# Designing a minibinder against an SRPBCC family protein

Target, an SRPBCC family protein from Paracoccaceae: MEKQRCKETPHRFEHSATIVAPPQDVFDFLDDPERIGAHMSGGSPMMLGGAMRYRLDEGRGREVGSVIRIDGRMLGLALHVEEVIAERVPPVRKIWQTAGYQKMIVIQDYRMGFETHPAPGGTELRGFIDYTLPQGVVGGLLGLLAGPLYARWCVTRIVDGTRQHFAARRRG

Starting binder, 64 residues: NDKKEILRLILIATYMSIYMILDEEIQKRRERGDEDDEEEIEKIEKIMEELYEIFLYLFYILFN

A model of the two together, with the target as the first chain:
């Protein structure tokens, strides 16, 4: 299994930040699939066309094997993602990956997650994504141009958004 | 048809790319906290709203 994981996703992005909060608080904040989704979009309908619909199973995205189904629309195009929680070791690490049917635009399959590590003043949060580009001539070209930007945006939004969240809570 | 579907994908990928670039600029300025950044953030946010409205209208005209 590990050697397949190393060869399944030729593209990778990662980003880290120091969070002024204990590792458990950072983990708990990110352990909610709907909060991660809202945090990436900034709560704005402009990126997703207004609505993302999350359908969680009984594990609610908080157990290995829990399935998260996400439906959305972007400028009239229906999008669909199915994810499964692949690893969850509170408060240290959580990883989820695409499984089943996917209908996306600029990336196809991914394995994404975060790790926490205690650090002076709080937590070192590392976010990462391994991903593939869409197949086909048009999808592959659009993915080559926009996929790395999307991957970077997702991970950076999660990590830096978390830092901003805990910084704002300290002020107010 | 295939041509309309290809155009739809191109337009969406273009919108996503522009949106993400602008959003990253906003986040970069928020991290800095310089005096002028709050005014610039508001300008960029207004541009993003106009961008969304333009692409939504364009998409409606071309595909409805």
């Amino acid at each position: 299994m590990e050697k397949q994981r190393c060869k399944e996703t030729p593209h990778r992005f990662e980003h880290s930040a120091t969070i002024v909060a204990p590792p458990q608080d950072v983990f708990d904040f990110l352990d909610d699939p709907e909060r991660i989704g809202a945090h990436m979009s900034g709560g704005s309908p402009m990126m997703l066309g207004g609505a993302m619909r999350y359908r969680l199973d009984e594990g609610r995205g908080r157990e290995v094997g829990s399935v998260i189904r996400i439906d959305g629309r972007m400028l009239g195009l229906a999008l669909h993602v199915e994810e499964v929680i692949a690893e969850r070791v509170p408060p240290v690490r959580k990883i989820w990956q695409t499984a089943g049917y996917q209908k996306m635009i600029v990336i196809q399959d991914y394995r994404m997650g975060f790790e926490t590590h205690p650090a002076p003043g709080g937590t070192e949060l590392r976010g990462f994504i391994d991903y593939t580009l869409p197949q086909g001539v048009v999808g592959g070209l659009l993915g080559l141009l926009a996929g790395p930007l999307y991957a970077r945006w997702c991970v950076t939004r999660i990590v830096d958004g978390t830092r901003q969240h805990f910084a704002a809570r300290r002020r107010g | 048809n295939d041509k309309k579907e290809i155009l739809r994908l191109i337009l969406i990928a273009t919108y996503m790319s522009i949106y993400m670039i602008l959003d990253e600029e906003i986040q970069k300025r928020r991290e800095r906290g310089d005096e002028d950044d709050e005014e610039e953030i508001e300008k960029i946010e207004k541009i993003m709203e106009e961008l969304y409205e333009i692409f939504l209208y364009l998409f409606y005209i071309l595909f409805n």

The target site combines a hydrophobic surface (Met46, Met74, Leu75, Leu77, Ile105, Leu142) with a helix bearing Tyr150, Trp153 and the charged Arg152, Arg157, Asp160 and Arg163. The binder's first helix lay along this site, while its second reached the loops around target Met46 and Leu75. All structures and outcomes were obtained by computation, and none by experiment.

## 1. Q27M/Y52A/F59H

Q27M/Y52A/F59H ranked better than the starting design. Binder Met27 added packing on target Thr156 to the contact Gln27 had made with Arg157. On the second helix, Ala52 gave up the tyrosine's contact with target Met46, while His59 lost Gly76 but formed a hydrogen bond to the Leu75 backbone, which phenylalanine's side chain cannot do. Binder Arg8 and Tyr15 also gained backbone hydrogen bonds, to target Leu75 and Pro45. All three mutations were carried forward, their separate contributions unknown.

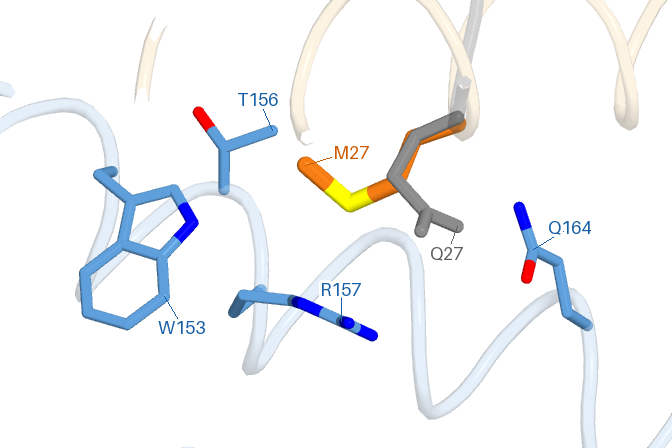
Q27M near target Trp153, Thr156, Arg157 and Gln164, with the old side chain gray, the new one orange and target residues blue. Dashes in these pictures mark polar contacts in a single prediction; the description keeps to bonds found in a majority of the models.

## 2. L11F/D23N

L11F/D23N scored far below the best design so far. Binder Phe11 lay against target Leu75, as leucine had. Asn23, however, lost the aspartate's hydrogen bond to target Trp153 and its salt bridge with Arg157. Asparagine is similar in size but neutral, so the missing charge is the likelier cause.

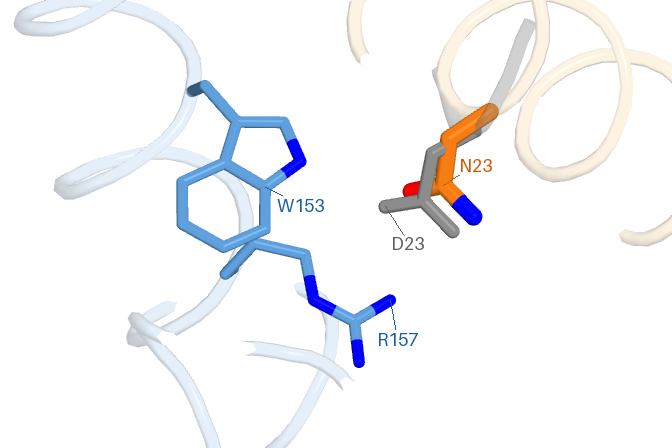
D23N beside target Trp153 and Arg157.

## 3. E5Q/Y15F/E24Q

Predicted binding was weaker with E5Q/Y15F/E24Q. Binder Phe15 still packed well but lacked the hydroxyl that had bonded to the target's Pro45 backbone. Gln24 stayed against target Trp153 but lost the salt bridge with Arg152. Either loss could have mattered, whereas position 5 only grazed the target.

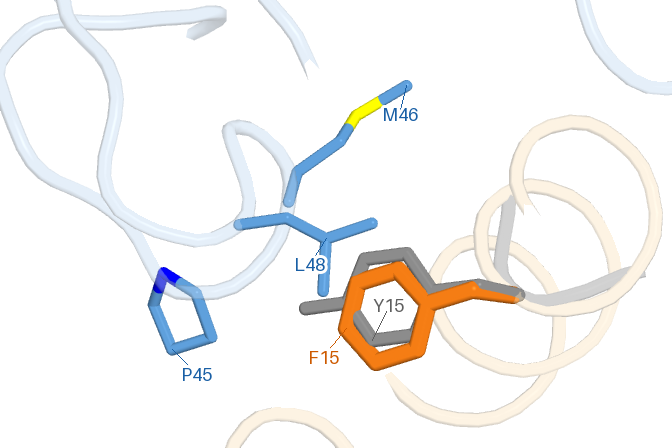
Y15F with target Pro45, Met46 and Leu48.

## 4. L9F/M20G/E31R

L9F/M20G/E31R ranked far worse. Binder Met20 had nestled among target Met46, Leu149, Tyr150 and Trp153; glycine, which has no side chain and favors helices poorly, probably left a cavity. Arg31 paired with target Asp160 in place of the glutamate's bonds to Arg163 and Gln164. Phe9 kept the contact with target Ile105.

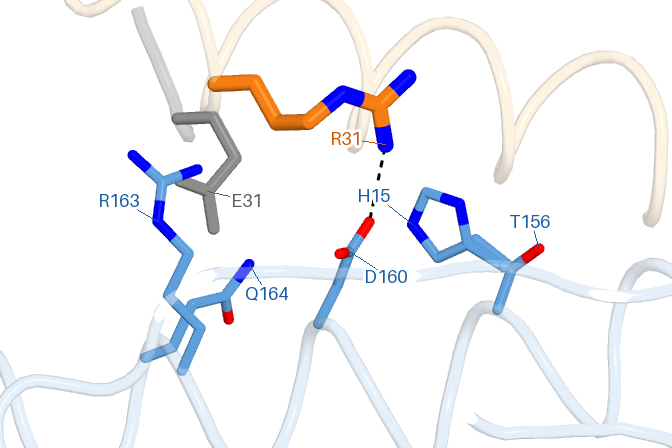
E31R among target His15, Thr156, Asp160, Arg163 and Gln164.

## 5. E24M/M48I

E24M/M48I scored above the best design so far, and both mutations were kept. Binder Met24 traded the salt bridge with target Arg152 for packing across Arg152, Trp153 and Thr156. Ile48, on the second helix, reached target Pro45, where methionine had made no lasting contact. Added nonpolar contact at one or both positions apparently outweighed the lost charge pair.

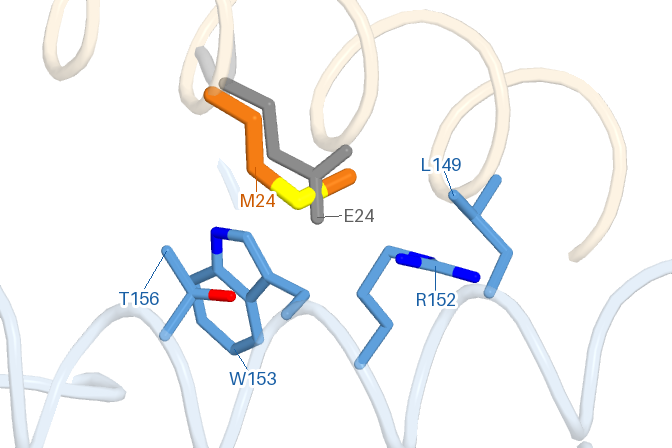
E24M near target Leu149, Arg152, Trp153 and Thr156.

## 6. M20L/E31F

M20L/E31F was expected to hurt binding. Binder Leu20 retained target Leu149, Tyr150 and Trp153 but no longer reached Met46, perhaps because leucine is shorter than methionine. Phe31 rested on target Arg163 without the salt bridge, and binder Arg8 slipped off target Leu77.

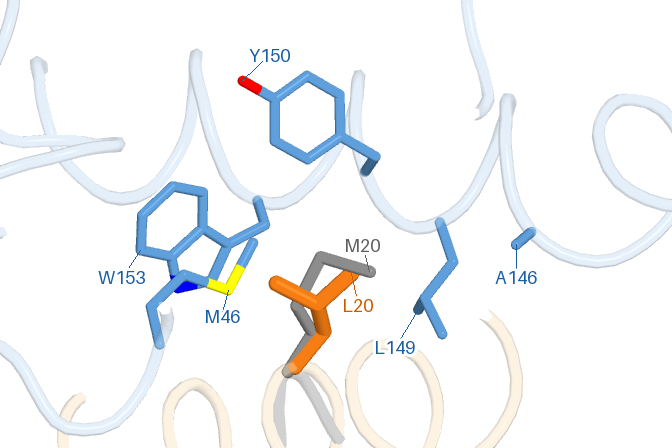
M20L among target Met46, Ala146, Leu149, Tyr150 and Trp153.

## 7. L9K/I61K

L9K/I61K ranked about level with the best design so far and was not adopted. Binder Lys9 only brushed target Ile105, on which leucine had packed, and position 61 had no lasting contact either way. The leucine's contact therefore seemed dispensable.

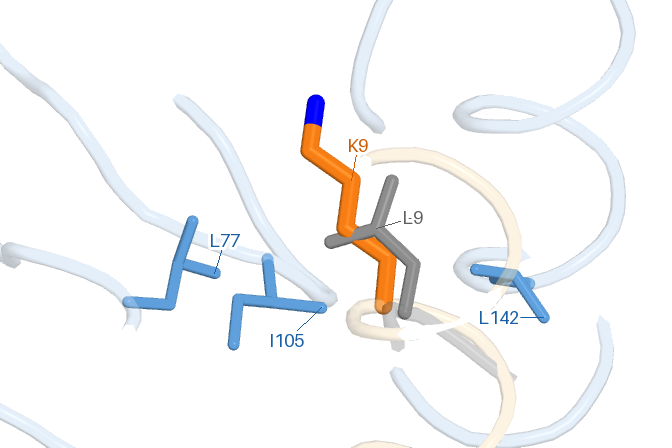
L9K near target Leu77, Ile105 and Leu142.

## 8. A13V/R30K/E42K

Predicted affinity was essentially unchanged by A13V/R30K/E42K. The larger binder Val13 added target Val106 to alanine's contact with Leu142, and Lys30 settled against target Gln164. Position 42 stayed clear of the interface. The extra contacts brought no evident gain.

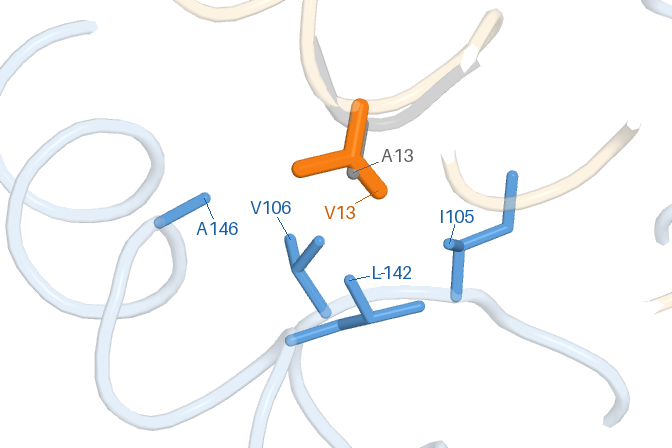
A13V with target Ile105, Val106, Leu142 and Ala146.

## 9. A13V/L62Y

A13V/L62Y also scored about the same. Binder Val13 again reached target Val106, while binder Met16 lost target Tyr150. Neither leucine nor tyrosine at position 62 engaged the target.

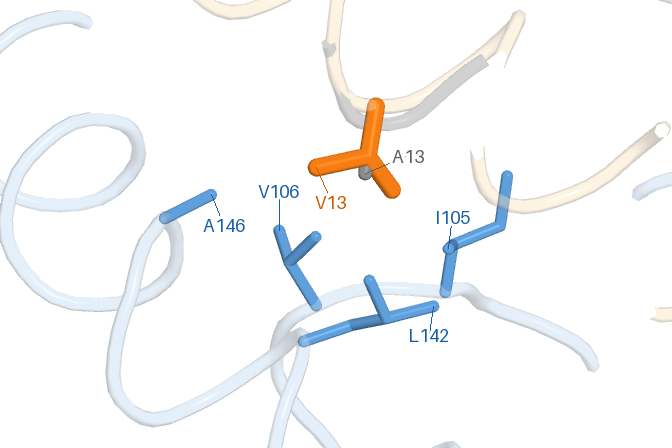
A13V facing target Ile105, Val106, Leu142 and Ala146.

## 10. N1S/A13V

N1S/A13V made no appreciable difference to the ranking. With binder residue 1 away from the interface, this variant came close to isolating Val13. Valine fitted against target Val106 and Leu142, but its poorer helix propensity may have offset the added packing, and Ala13 remained.

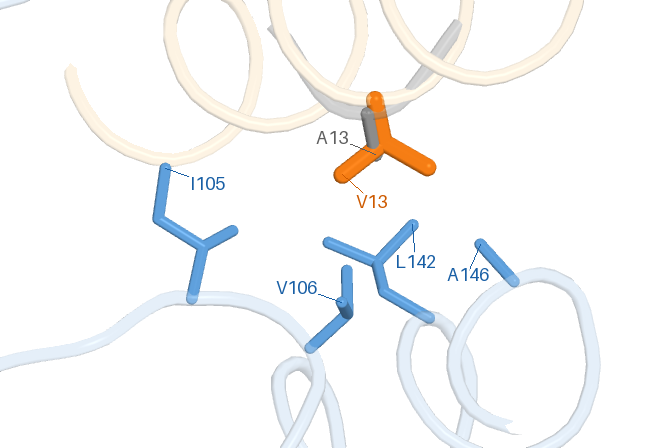
A13V alongside target Ile105, Val106, Leu142 and Ala146.

## 11. R8M/L9V/M27V

R8M/L9V/M27V ranked worse. Binder Met8 lost the arginine's hydrogen bond to the target's Leu75 backbone, and Val9 loosened from Ile105. The short Val27 kept only target Asp160, giving up Thr156, Arg157 and a backbone hydrogen bond to Gln164. Since position 9 had tolerated lysine, positions 8 and 27 were the likelier causes.

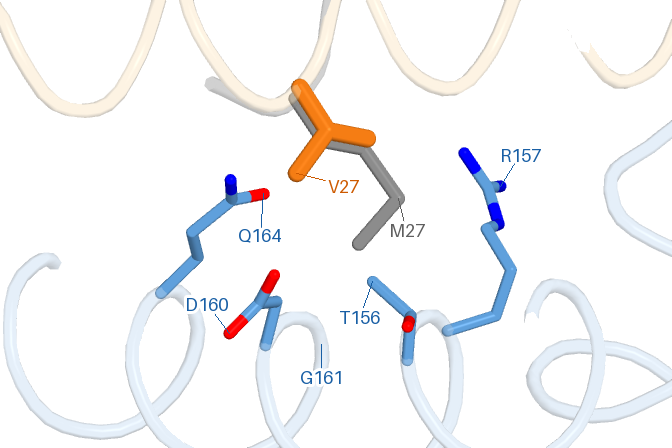
M27V near target Thr156, Arg157, Asp160, Gly161 and Gln164.

## 12. I12L/Y19V/E31N

Predicted affinity was lower for I12L/Y19V/E31N. Binder Leu12 lost target Leu77, and Val19 kept only Met46 where the tyrosine ring had also spanned Pro45 and Trp153. Neutral Asn31 could not form the salt bridge with target Arg163. Every mutation removed something, so none could be singled out.

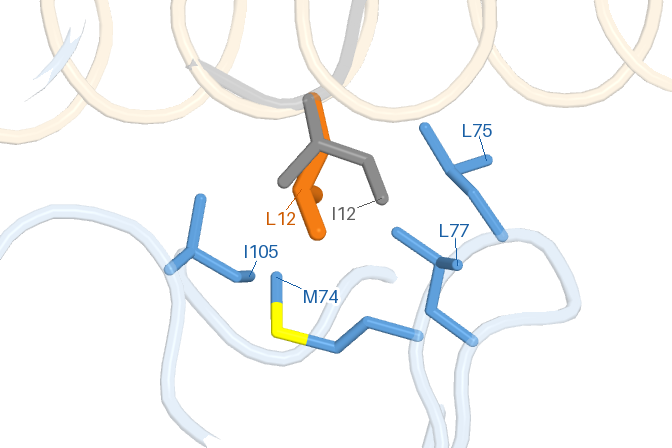
I12L among target Met74, Leu75, Leu77 and Ile105.

## 13. I6V/R8W/D23Q

I6V/R8W/D23Q scored far below the best design so far. Binder Val6 still touched target Val138, and Trp8 preserved the hydrogen bond to the Leu75 backbone. Gln23 lost both the hydrogen bond to target Trp153 and the salt bridge with Arg157. As with D23N, a large drop accompanied removal of this carboxylate, although neither variant tested it alone.

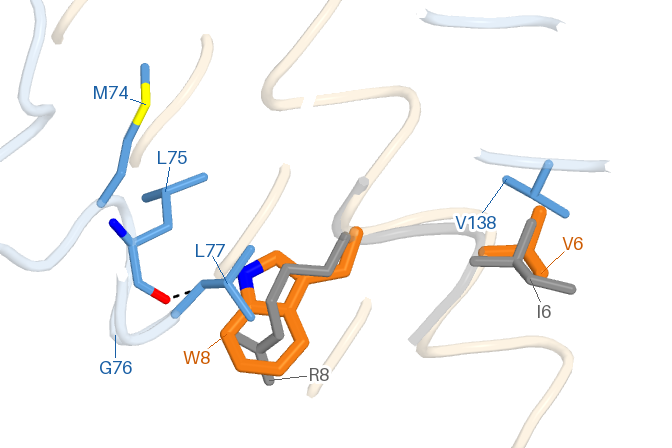
R8W and I6V with target Met74, Leu75, Gly76, Leu77 and Val138.

## 14. E39K/E40K/I54L

E39K/E40K/I54L left predicted binding about as it was. These positions on the binder's second helix had no lasting target contact before or after, which probably explains why even reversing two charges mattered so little.

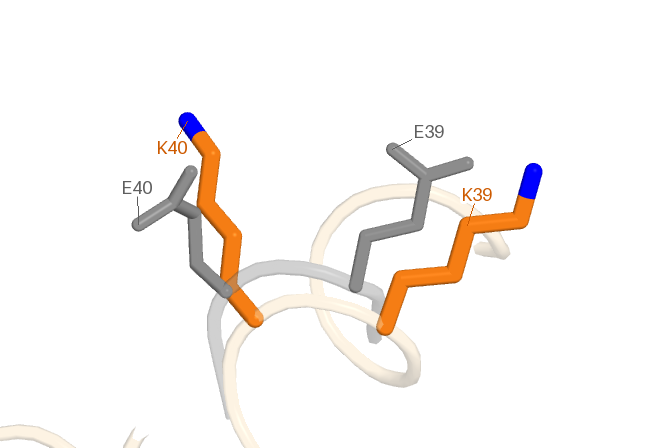
E39K and E40K, with no target residue close enough to be drawn.

## 15. L9K/R30K

L9K/R30K ranked on a par with the best design so far. This time binder Lys9 packed on target Leu77 and Ile105, presumably through its hydrocarbon stem. Lys30, like the arginine, only skimmed target Gln164.

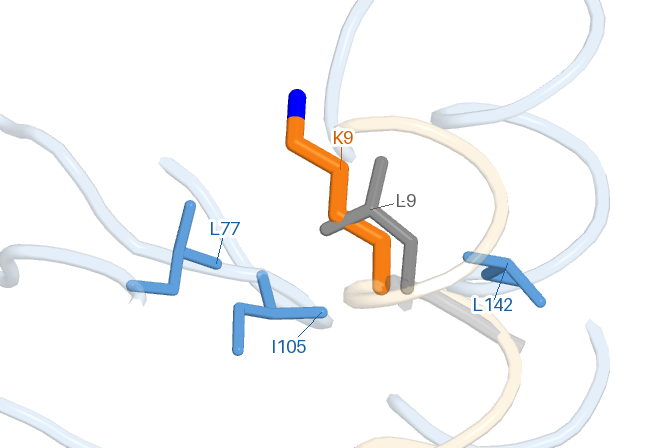
L9K beside target Leu77, Ile105 and Leu142.

## 16. E42K/L56I

E42K/L56I was expected neither to help nor to hurt. Binder Ile56 packed on target Leu48 just as its isomer leucine had, and position 42 remained outside the interface.

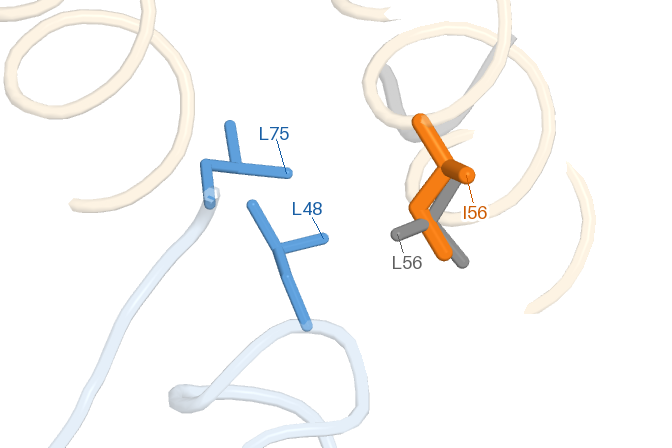
L56I near target Leu48 and Leu75.

## 17. D2K/I6T

D2K/I6T scored about the same as the best design so far and was not retained. Binder Thr6, branched like isoleucine though more polar, preserved the contact with target Val138. Position 2 did not engage the target.

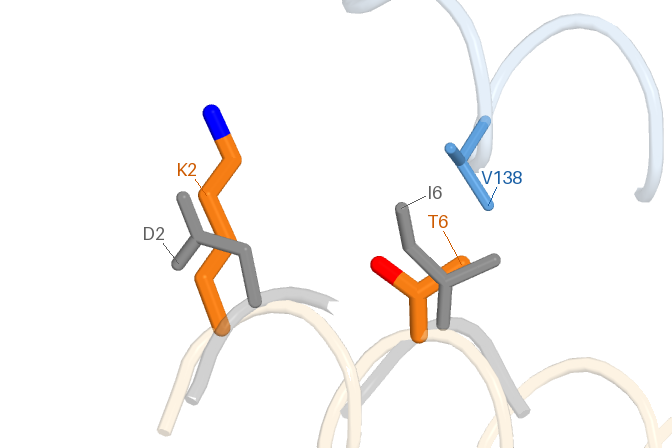
I6T and D2K, with target Val138.

## The final design

The best design overall was variant 5, carrying E24M/Q27M/M48I/Y52A/F59H. It ranked better than the start, and its interface was predicted with confidence.

Final binder: NDKKEILRLILIATYMSIYMILDMEIMKRRERGDEDDEEEIEKIEKIIEELAEIFLYLHYILFN

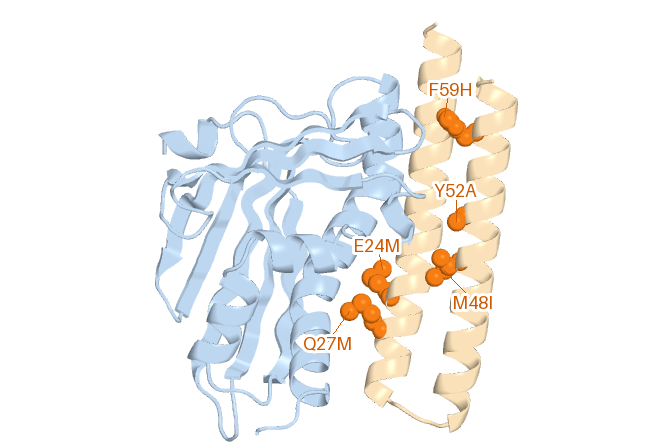
The final complex, with the target pale blue, the binder pale orange and side chains that differ from the start as orange spheres.

## What this target wants

The predictions favor a hydrophobic face on the binder's first helix: Ile12 against target Met74, Leu75, Leu77 and Ile105, and Met16, Tyr19 and Met20 between target Met46 and the Tyr150/Trp153 region. They also favor long, flexible methionines at binder positions 24 and 27, lying along the target helix. On the second helix, Ile48 and His59 cover target Pro45 and Leu75.

Polar groups appear to anchor this face. The clearest case is binder Asp23, paired with target Trp153 and Arg157, followed by Glu31 opposite target Arg163. Binder positions 8, 15 and 59 appear to suit hydrogen bond donors that can reach the target backbone at Leu75 or Pro45.

Because mutations came in groups, these preferences are inferences. The predictions argue against neutralizing binder Asp23 or Glu31, removing the Tyr15 hydroxyl, or shortening the side chains at 19, 20 and 27. Positions 6, 9, 13, 30 and 56 tolerated some change, and mutations away from the interface offered no predicted gain.